# Fitting a helical minibinder to a Streptomyces ATP-binding protein

How does a pair of helices grip a patch made mostly of loops and a strand edge? This site on an ATP-binding protein from an unclassified Streptomyces mixes nonpolar rings, charged side chains and exposed backbone, so a binder must cover greasy surface without stranding polar groups. All structures and binding changes here come from a prediction model's assessment of each interface, not from measurement.

Target: MQLDAESTPVITSRYPLCVPADPTAPQVARIKGRTGLTMLGWPGSHLDAVEVLGVLVINALEHGTTPGAIRQLHACLSVTETRELLIDATDYNPTFRDFERAVAGELGQGLWRARQLGASISWSAAPDFSSKTVRAAMRPLGRGAL

Starting binder: SAGRYHLSKALRRRMRRIARRHGVSPRRLRRLMRRLEKALAIAKGDKSAQAHLVRQALETLEAGQ

Structure prediction before any mutation:
């Protein structure tokens, strides 16, 4: 049932994380993400979730505009009331150019791979339009669960 | 930015109406409109992204910010 896909999720627990805005970001995110998934008690695949987190962090590095004084990227792992994991990565570009093509794999970006791992990808600008968040939503039984 | 983006008259009226209905002050509404215009300018040439941004601005107003 997809009728509530556009509703605002009710978040029951969160694990925010911060990584340097440089090439080490995906590795730092994976390390911190493993800790976050354990702290959240996520019952789904930690390997898949960490891989998706890495993809979103790489995307934020490549597509964000980082002001010279800001050297960090913010991400967050959240669990919803309906047992979804939300993986968020935030950057300082308020838009996502060519989003539909990127998730379809037409631009060779990792967002298509994140979808192969079971993530639903979306994006939203901050309410003040200073940034955007790219979100991956995963279910605990994304692999083999039907 | 390569240029200015101005909200249509119809969109401005719609945003004002929603802001009044949901208790958003005129000052907060003007700030949102200005920020939306800047974001739309960044998204110039991408109608899907622009529509997404407009929808988000309207949702922000409906939530009372």
């Amino acid at each position: 049932m997809q009728l509530d896909a556009e509703s605002t999720p009710v978040i029951t627990s969160r694990y925010p994380l911060c990584v340097p805005a440089d090439p080490t970001a995906p590795q730092v995110a994976r390390i911190k993400g493993r800790t976050g998934l354990t702290m959240l008690g996520w019952p789904g695949s930690h390997l898949d979730a960490v891989e998706v987190l890495g993809v979103l962090v790489i995307n934020a590095l490549e597509h964000g505009t980082t002001p010279g004084a800001i050297r960090q990227l913010h991400a967050c792992l959240s669990v919803t009331e309906t047992r979804e994991l939300l993986i968020d990565a935030t950057d300082y570009n308020p838009t996502f150019r060519d989003f539909e093509r990127a998730v379809a794999g037409e631009l060779g970006q990792g967002l298509w791979r994140a979808r192969q791992l079971g993530a639903s990808i979306s994006w939203s600008a901050a309410p003040d339009f200073s940034s955007k968040t790219v979100r991956a939503a995963m279910r605990p039984l994304g692999r083999g669960a039907l | 930015s390569a240029g200015r983006y101005h909200l249509s008259k119809a969109l401005r009226r719609r945003m004002r109406r929603i802001a009044r209905r949901h208790g958003v002050s005129p000052r907060r509404l003007r700030r949102l409109m200005r920020r939306l215009e800047k974001a739309l300018a960044i998204a110039k040439g991408d109608k899907s992204a622009q529509a997404h941004l407009v929808r988000q601005a309207l949702e922000t107003l409906e939530a009372g910010q």

The binder's second and third helices face target P94, T95, W123 and F129, while the loop between them lies near target R97 and D98. This design is the current lead at the outset.

## R35E

R35E is expected to leave binding as is. In helix 2, arginine lies against target D128 and F129; glutamate keeps only F129. Reversing the charge beside an aspartate costs little, suggesting that this pairing matters little. R35 stays.

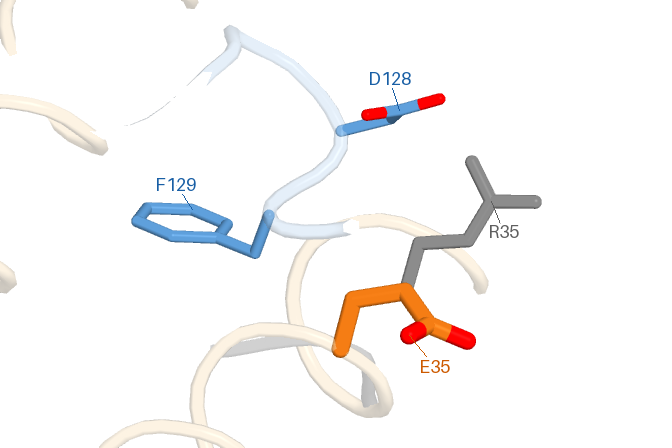
R35E beside target D128 and F129, with the old side chain gray, the new one orange and target residues blue. Only one of the repeated predictions is pictured each time, with dashes for its possible hydrogen bonds; the description keeps to bonds found in a majority of the models.

## K44M

The K44M mutant is predicted to bind no differently. This loop position makes a backbone hydrogen bond to target R97, which methionine preserves. The lead keeps lysine.

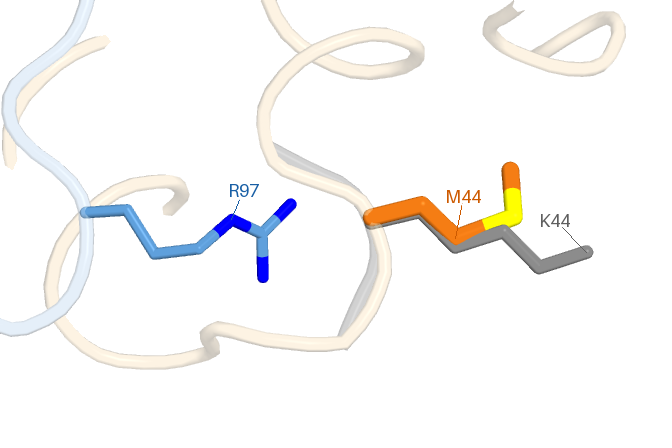
K44M with target R97.

## H52K

H52K is a probable wash in the model. Like histidine, lysine in helix 3 rests on target W123 and hydrogen-bonds to its backbone. Binder R35 gains a salt bridge and a hydrogen bond with target D128, to no net benefit, and H52 stays.

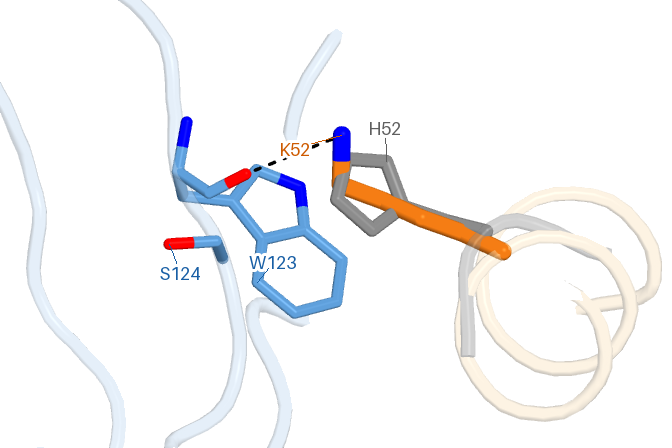
H52K with target W123 and S124.

## R35K, I42L and Q65M

According to the model, R35K, I42L and Q65M together increase binding. K35 still meets target D128 and F129, L42 keeps the contact with target P94 and the backbone hydrogen bond to R97, and the terminal methionine newly grazes target P127. Such similar contacts single out no mutation as the cause. All three pass into the current lead.

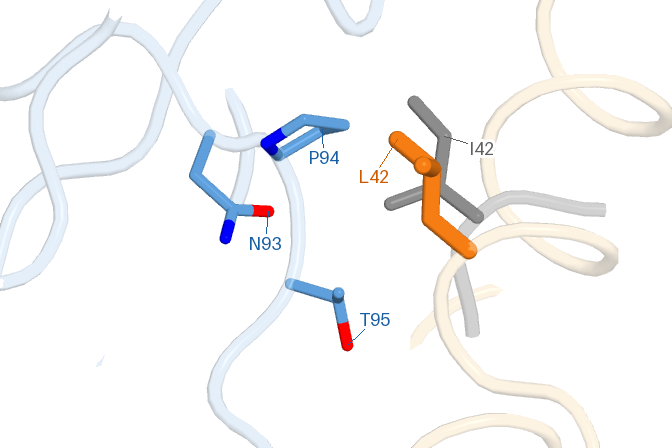
I42L with target N93, P94 and T95.

## L53V

For this binder, L53V hinders predicted binding. Leucine in helix 3 sits against target W123 and F129. Valine reaches both and adds T95, but binder K35, A39 and S48 lose contacts with target D128, F129 and E100, respectively. The shorter, branched side chain may seat the helices differently. Leucine stays.

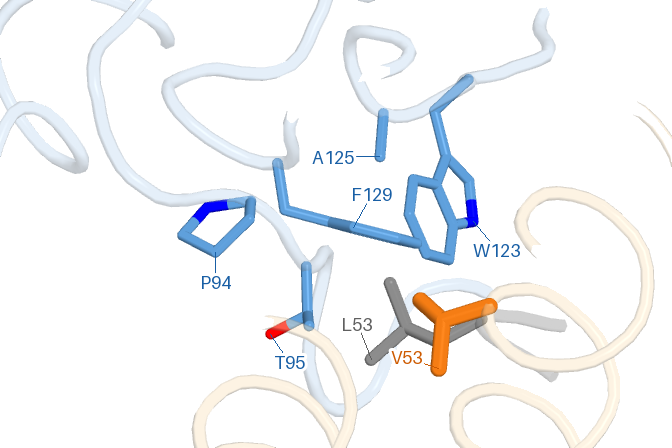
L53V among target P94, T95, W123, A125 and F129.

## K44W, L53F and T60V

Combining K44W, L53F and T60V is expected to weaken binding sharply. The model cannot place this mutant reliably, so its contacts are unknown. Phenylalanine could crowd target W123 and F129, but the changes beside target R97 and P127 could also contribute. The lead is unchanged.

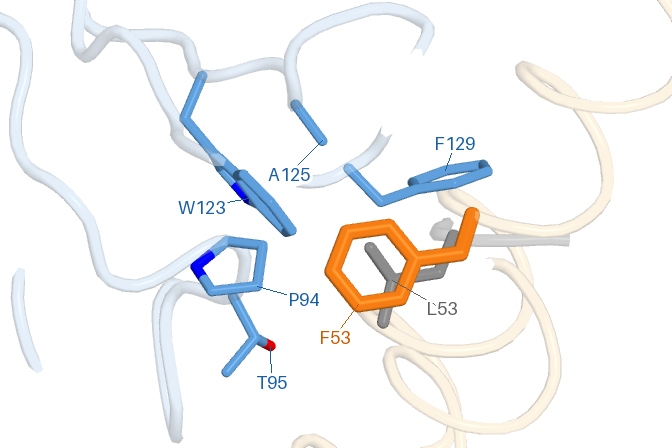
L53F among target P94, T95, W123, A125 and F129.

## L42I, H52K and Q56Y

The mutant with L42I, H52K and Q56Y is predicted to bind far worse, with no dependable docking. I42 and K52 have each been tolerated before, so suspicion falls on tyrosine, which replaces a glutamine hydrogen-bonded to the backbone of target A125. That remains an inference, and none is kept.

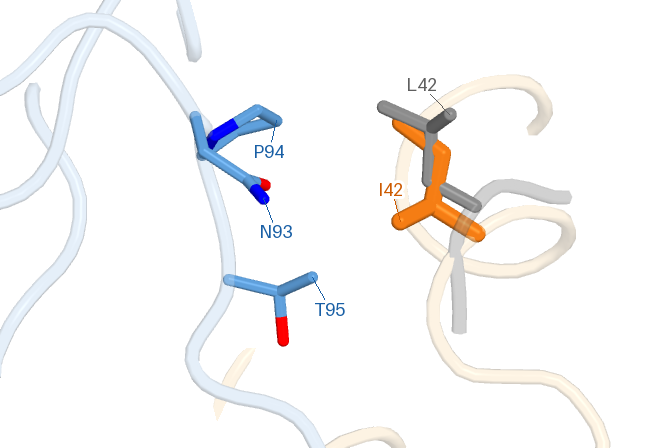
L42I with target N93, P94 and T95.

## A49N

A49N brings a probable severe impairment, and the predicted placement becomes uncertain. This helix 3 alanine only brushes target T95, F96 and W123. Light contact may mean little spare room, in which case a larger, polar amide would struggle to fit. Alanine stays.

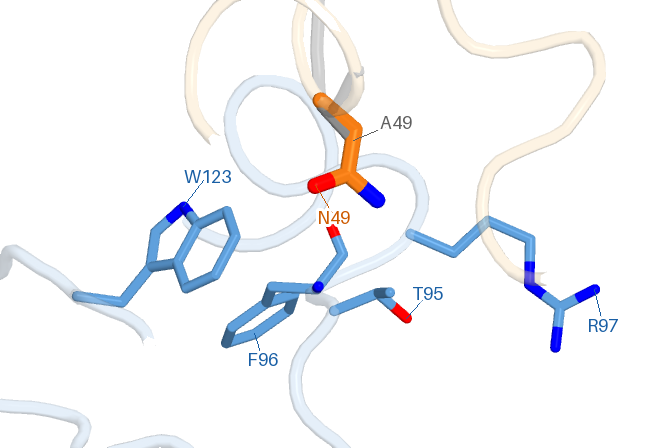
A49N among target T95, F96, R97 and W123.

## H52K on the triple mutant

In the model, H52K now increases binding. Lysine again preserves the packing and backbone hydrogen bond at target W123, but its surroundings shift. Binder L53 reaches target T95, Q56 reaches F129, and T60 hydrogen-bonds to the backbone of P127. Meanwhile, binder K35 leaves target D128, A39 leaves F129, and L42 loses its hydrogen bond to R97.

Since H52K was neutral in the starting design, its value seems to depend on the background, perhaps through how helix 3 settles. K52 joins the current lead.

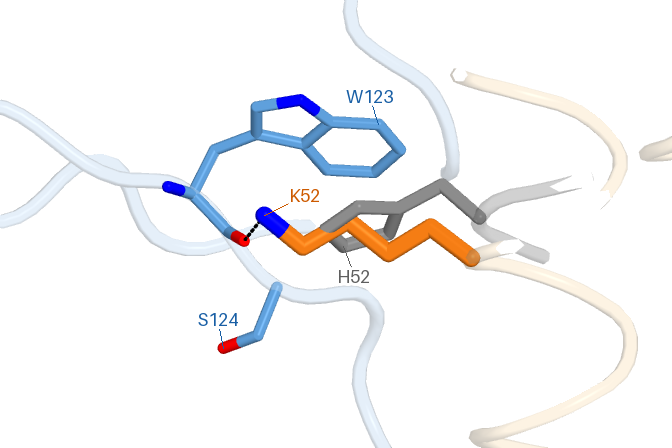
H52K with target W123 and S124.

## L32M, K35V and A39E

Together, L32M, K35V and A39E greatly hinder predicted binding, leaving no credible arrangement of the complex. In the lead, L32 and K35 cover target F129 and A39 meets target P94. A carboxylate against proline looks unfavorable, though the mutations cannot be separated. All are dropped.

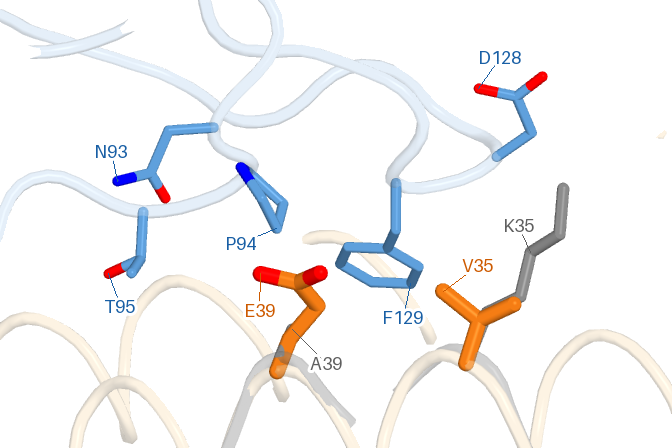
A39E and K35V, laid onto the earlier design's pose, with target N93, P94, T95, D128 and F129.

## K44R

K44R is expected to make no real difference to binding. The backbone hydrogen bond to target R97 persists, as it did with methionine, so the side chain appears to contribute little. Lysine stays.

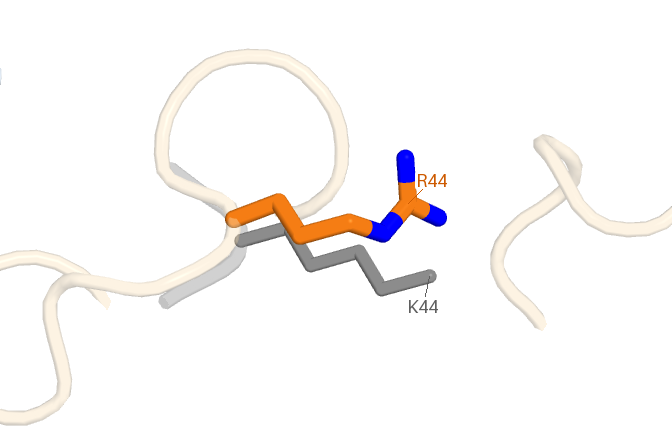
K44R, with no target residue near enough to draw.

## K47R

The K47R mutant is predicted to bind much like the current lead. Neither residue makes lasting contact with the target from this spot in helix 3, and the charge is conserved. K47 remains.

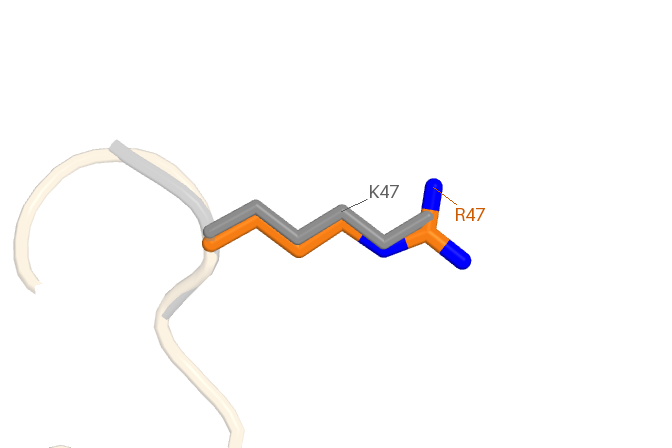
K47R, with no target residue within drawing range.

## L53V with K52 present

L53V here is a probable heavy loss in predicted binding. Valine keeps target W123 and F129 but gives up T95, while binder Q56 gains contact with target S124 and a hydrogen bond to the A125 backbone. Valine has now done worse both gaining and losing T95, which points to how the side chain fills the space between the aromatic rings. Leucine stays.

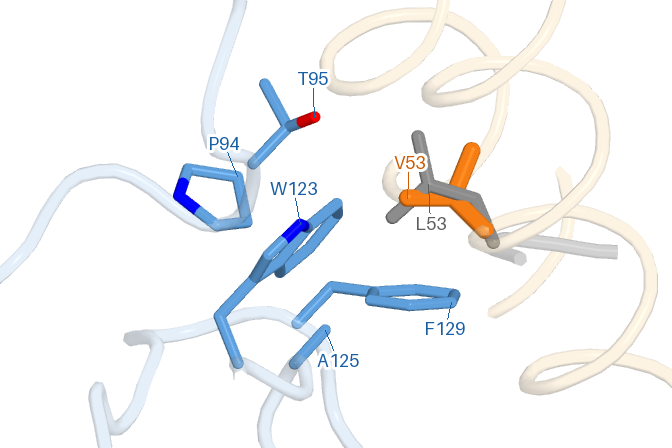
L53V among target P94, T95, W123, A125 and F129.

## Q56L

The model has Q56L decreasing binding steeply. Glutamine lies against target P127 and F129; leucine meets A125 and F129 instead, and binder T60 loses both its packing and its hydrogen bond at P127. An amide probably suits this stretch of exposed backbone better than a hydrocarbon does. Q56 is retained.

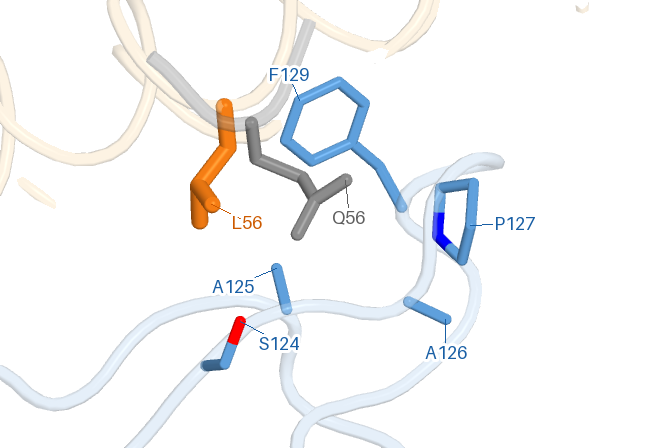
Q56L with target S124, A125, A126, P127 and F129.

## L42I, K44R and L53A

The combination of L42I, K44R and L53A badly hinders modelled binding. I42 still meets target P94, R44 keeps the backbone bond to R97, and binder A39 regains F129. Alanine at 53, however, abandons target T95 and W123 and hardly reaches F129. That lost packing is the likeliest cause, though it is not tested alone. None is kept.

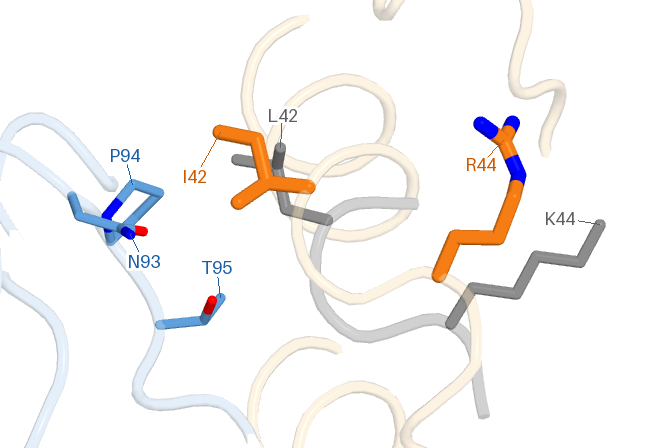
L42I and K44R with target N93, P94 and T95.

## L32W

L32W is expected to improve binding. Leucine in helix 2 simply rests on target F129; tryptophan does so too and adds a hydrogen bond to the P127 backbone. Its indole offers both a broad nonpolar face and an NH donor, which plausibly suits a ring flanked by exposed backbone.

Binder A39 regains target F129 and Q56 bonds to the A125 backbone, while L53 leaves T95, Q56 leaves F129 and T60 loses its bond to P127. W32 enters the current lead.

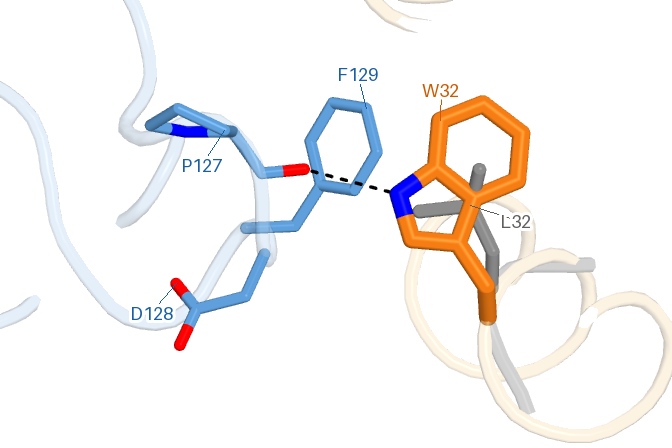
L32W with target P127, D128 and F129.

## A49F, K52F and Q56H

With A49F, K52F and Q56H, the binder is predicted to bind far worse and cannot be docked with confidence. Rings replace a small alanine and the side chains that hydrogen-bond to the backbone of target W123 and A125. Crowding and lost bonds are both plausible, and the lead stands.

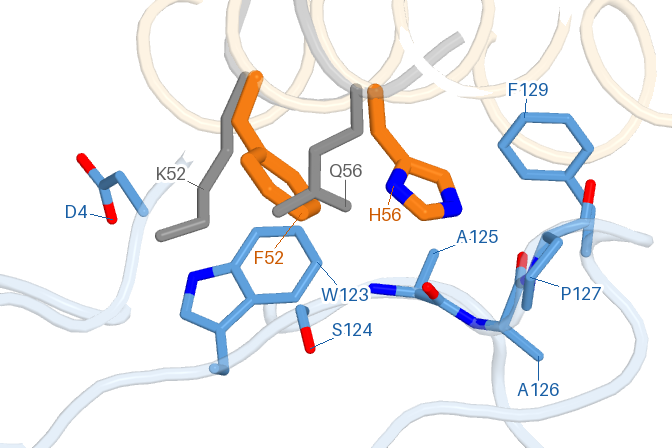
Q56H and K52F, laid onto the earlier design's pose, with target D4, W123, S124, A125, A126, P127 and F129.

## K35R, L36Q and L53F

K35R with L36Q and L53F is a probable major impairment, with no trustworthy predicted complex. All three positions touch target F129 in the lead. Arginine was tolerated at the start, so a polar glutamine against the ring or a bulkier residue at 53 seems the likelier problem. None is carried forward.

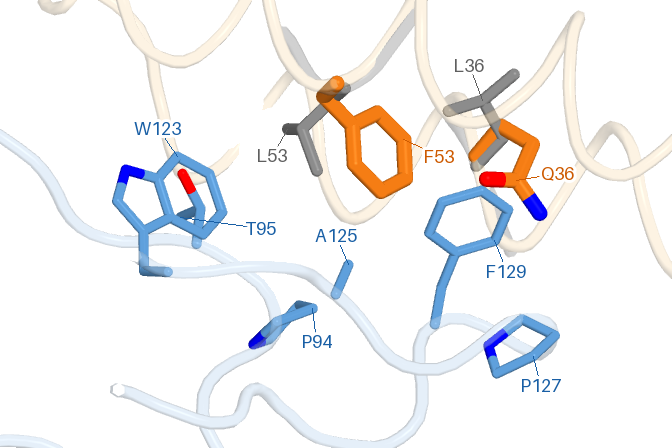
L53F and L36Q, laid onto the earlier design's pose, with target P94, T95, W123, A125, P127 and F129.

## L53F

According to the model, L53F alone decreases binding drastically, again leaving the binder's position unresolved. Leucine fits against target W123 and F129, where a rigid phenyl ring probably cannot. This mutation may be enough to explain the earlier combinations containing it, without clearing their other changes. Leucine stays.

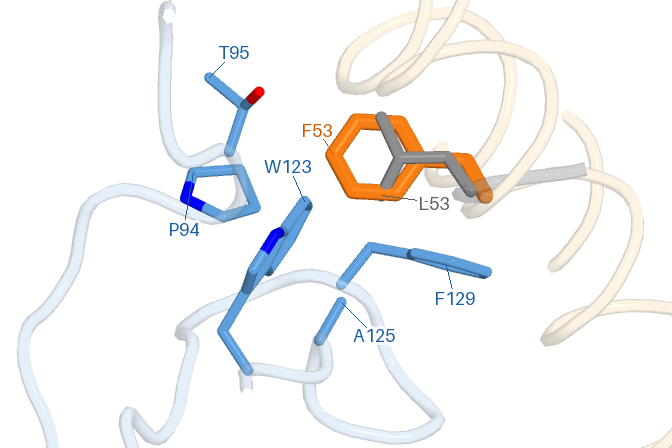
L53F among target P94, T95, W123, A125 and F129.

## What this target wants

The best design carries L32W, R35K, I42L, H52K and Q65M. Its modelled interface is confident, and its predicted binding is far better than the starting binder's.

Final binder: SAGRYHLSKALRRRMRRIARRHGVSPRRLRRWMRKLEKALALAKGDKSAQAKLVRQALETLEAGM

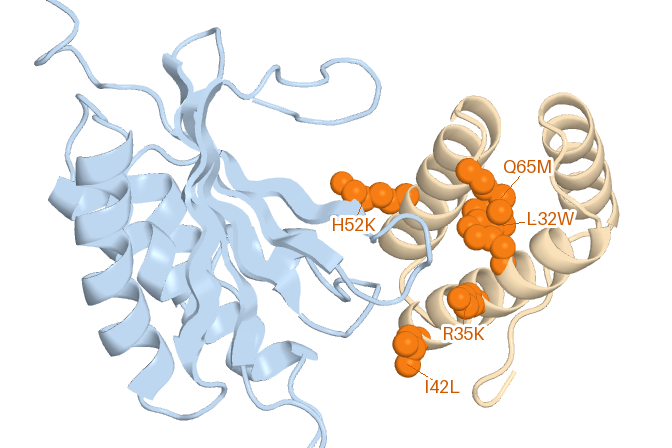
The final complex, with the target pale blue, the binder pale orange and side chains that differ from the start shown as orange spheres.

The predictions favor close nonpolar packing around target F129, supplied by binder W32, K35, L36, A39, L53 and A57, with A39, L42 and A43 covering target P94 and T95. Position 53 appears to need leucine's shape, since both smaller and larger replacements fare worse.

Around that core, they favor side chains that can hydrogen-bond to the target backbone: binder W32 to P127, K52 to W123 and Q56 to A125. Binder D46 also bonds to the backbone of target D98 despite their like charges, but is never varied.

Charge at binder position 35 seems to matter little, and positions 44 and 47 tolerate the single substitutions tried. The predictions argue against enlarging A49, making Q56 hydrophobic or replacing L53, and, less certainly, against polar groups at 36 and 39, where the binder meets the target's nonpolar rings.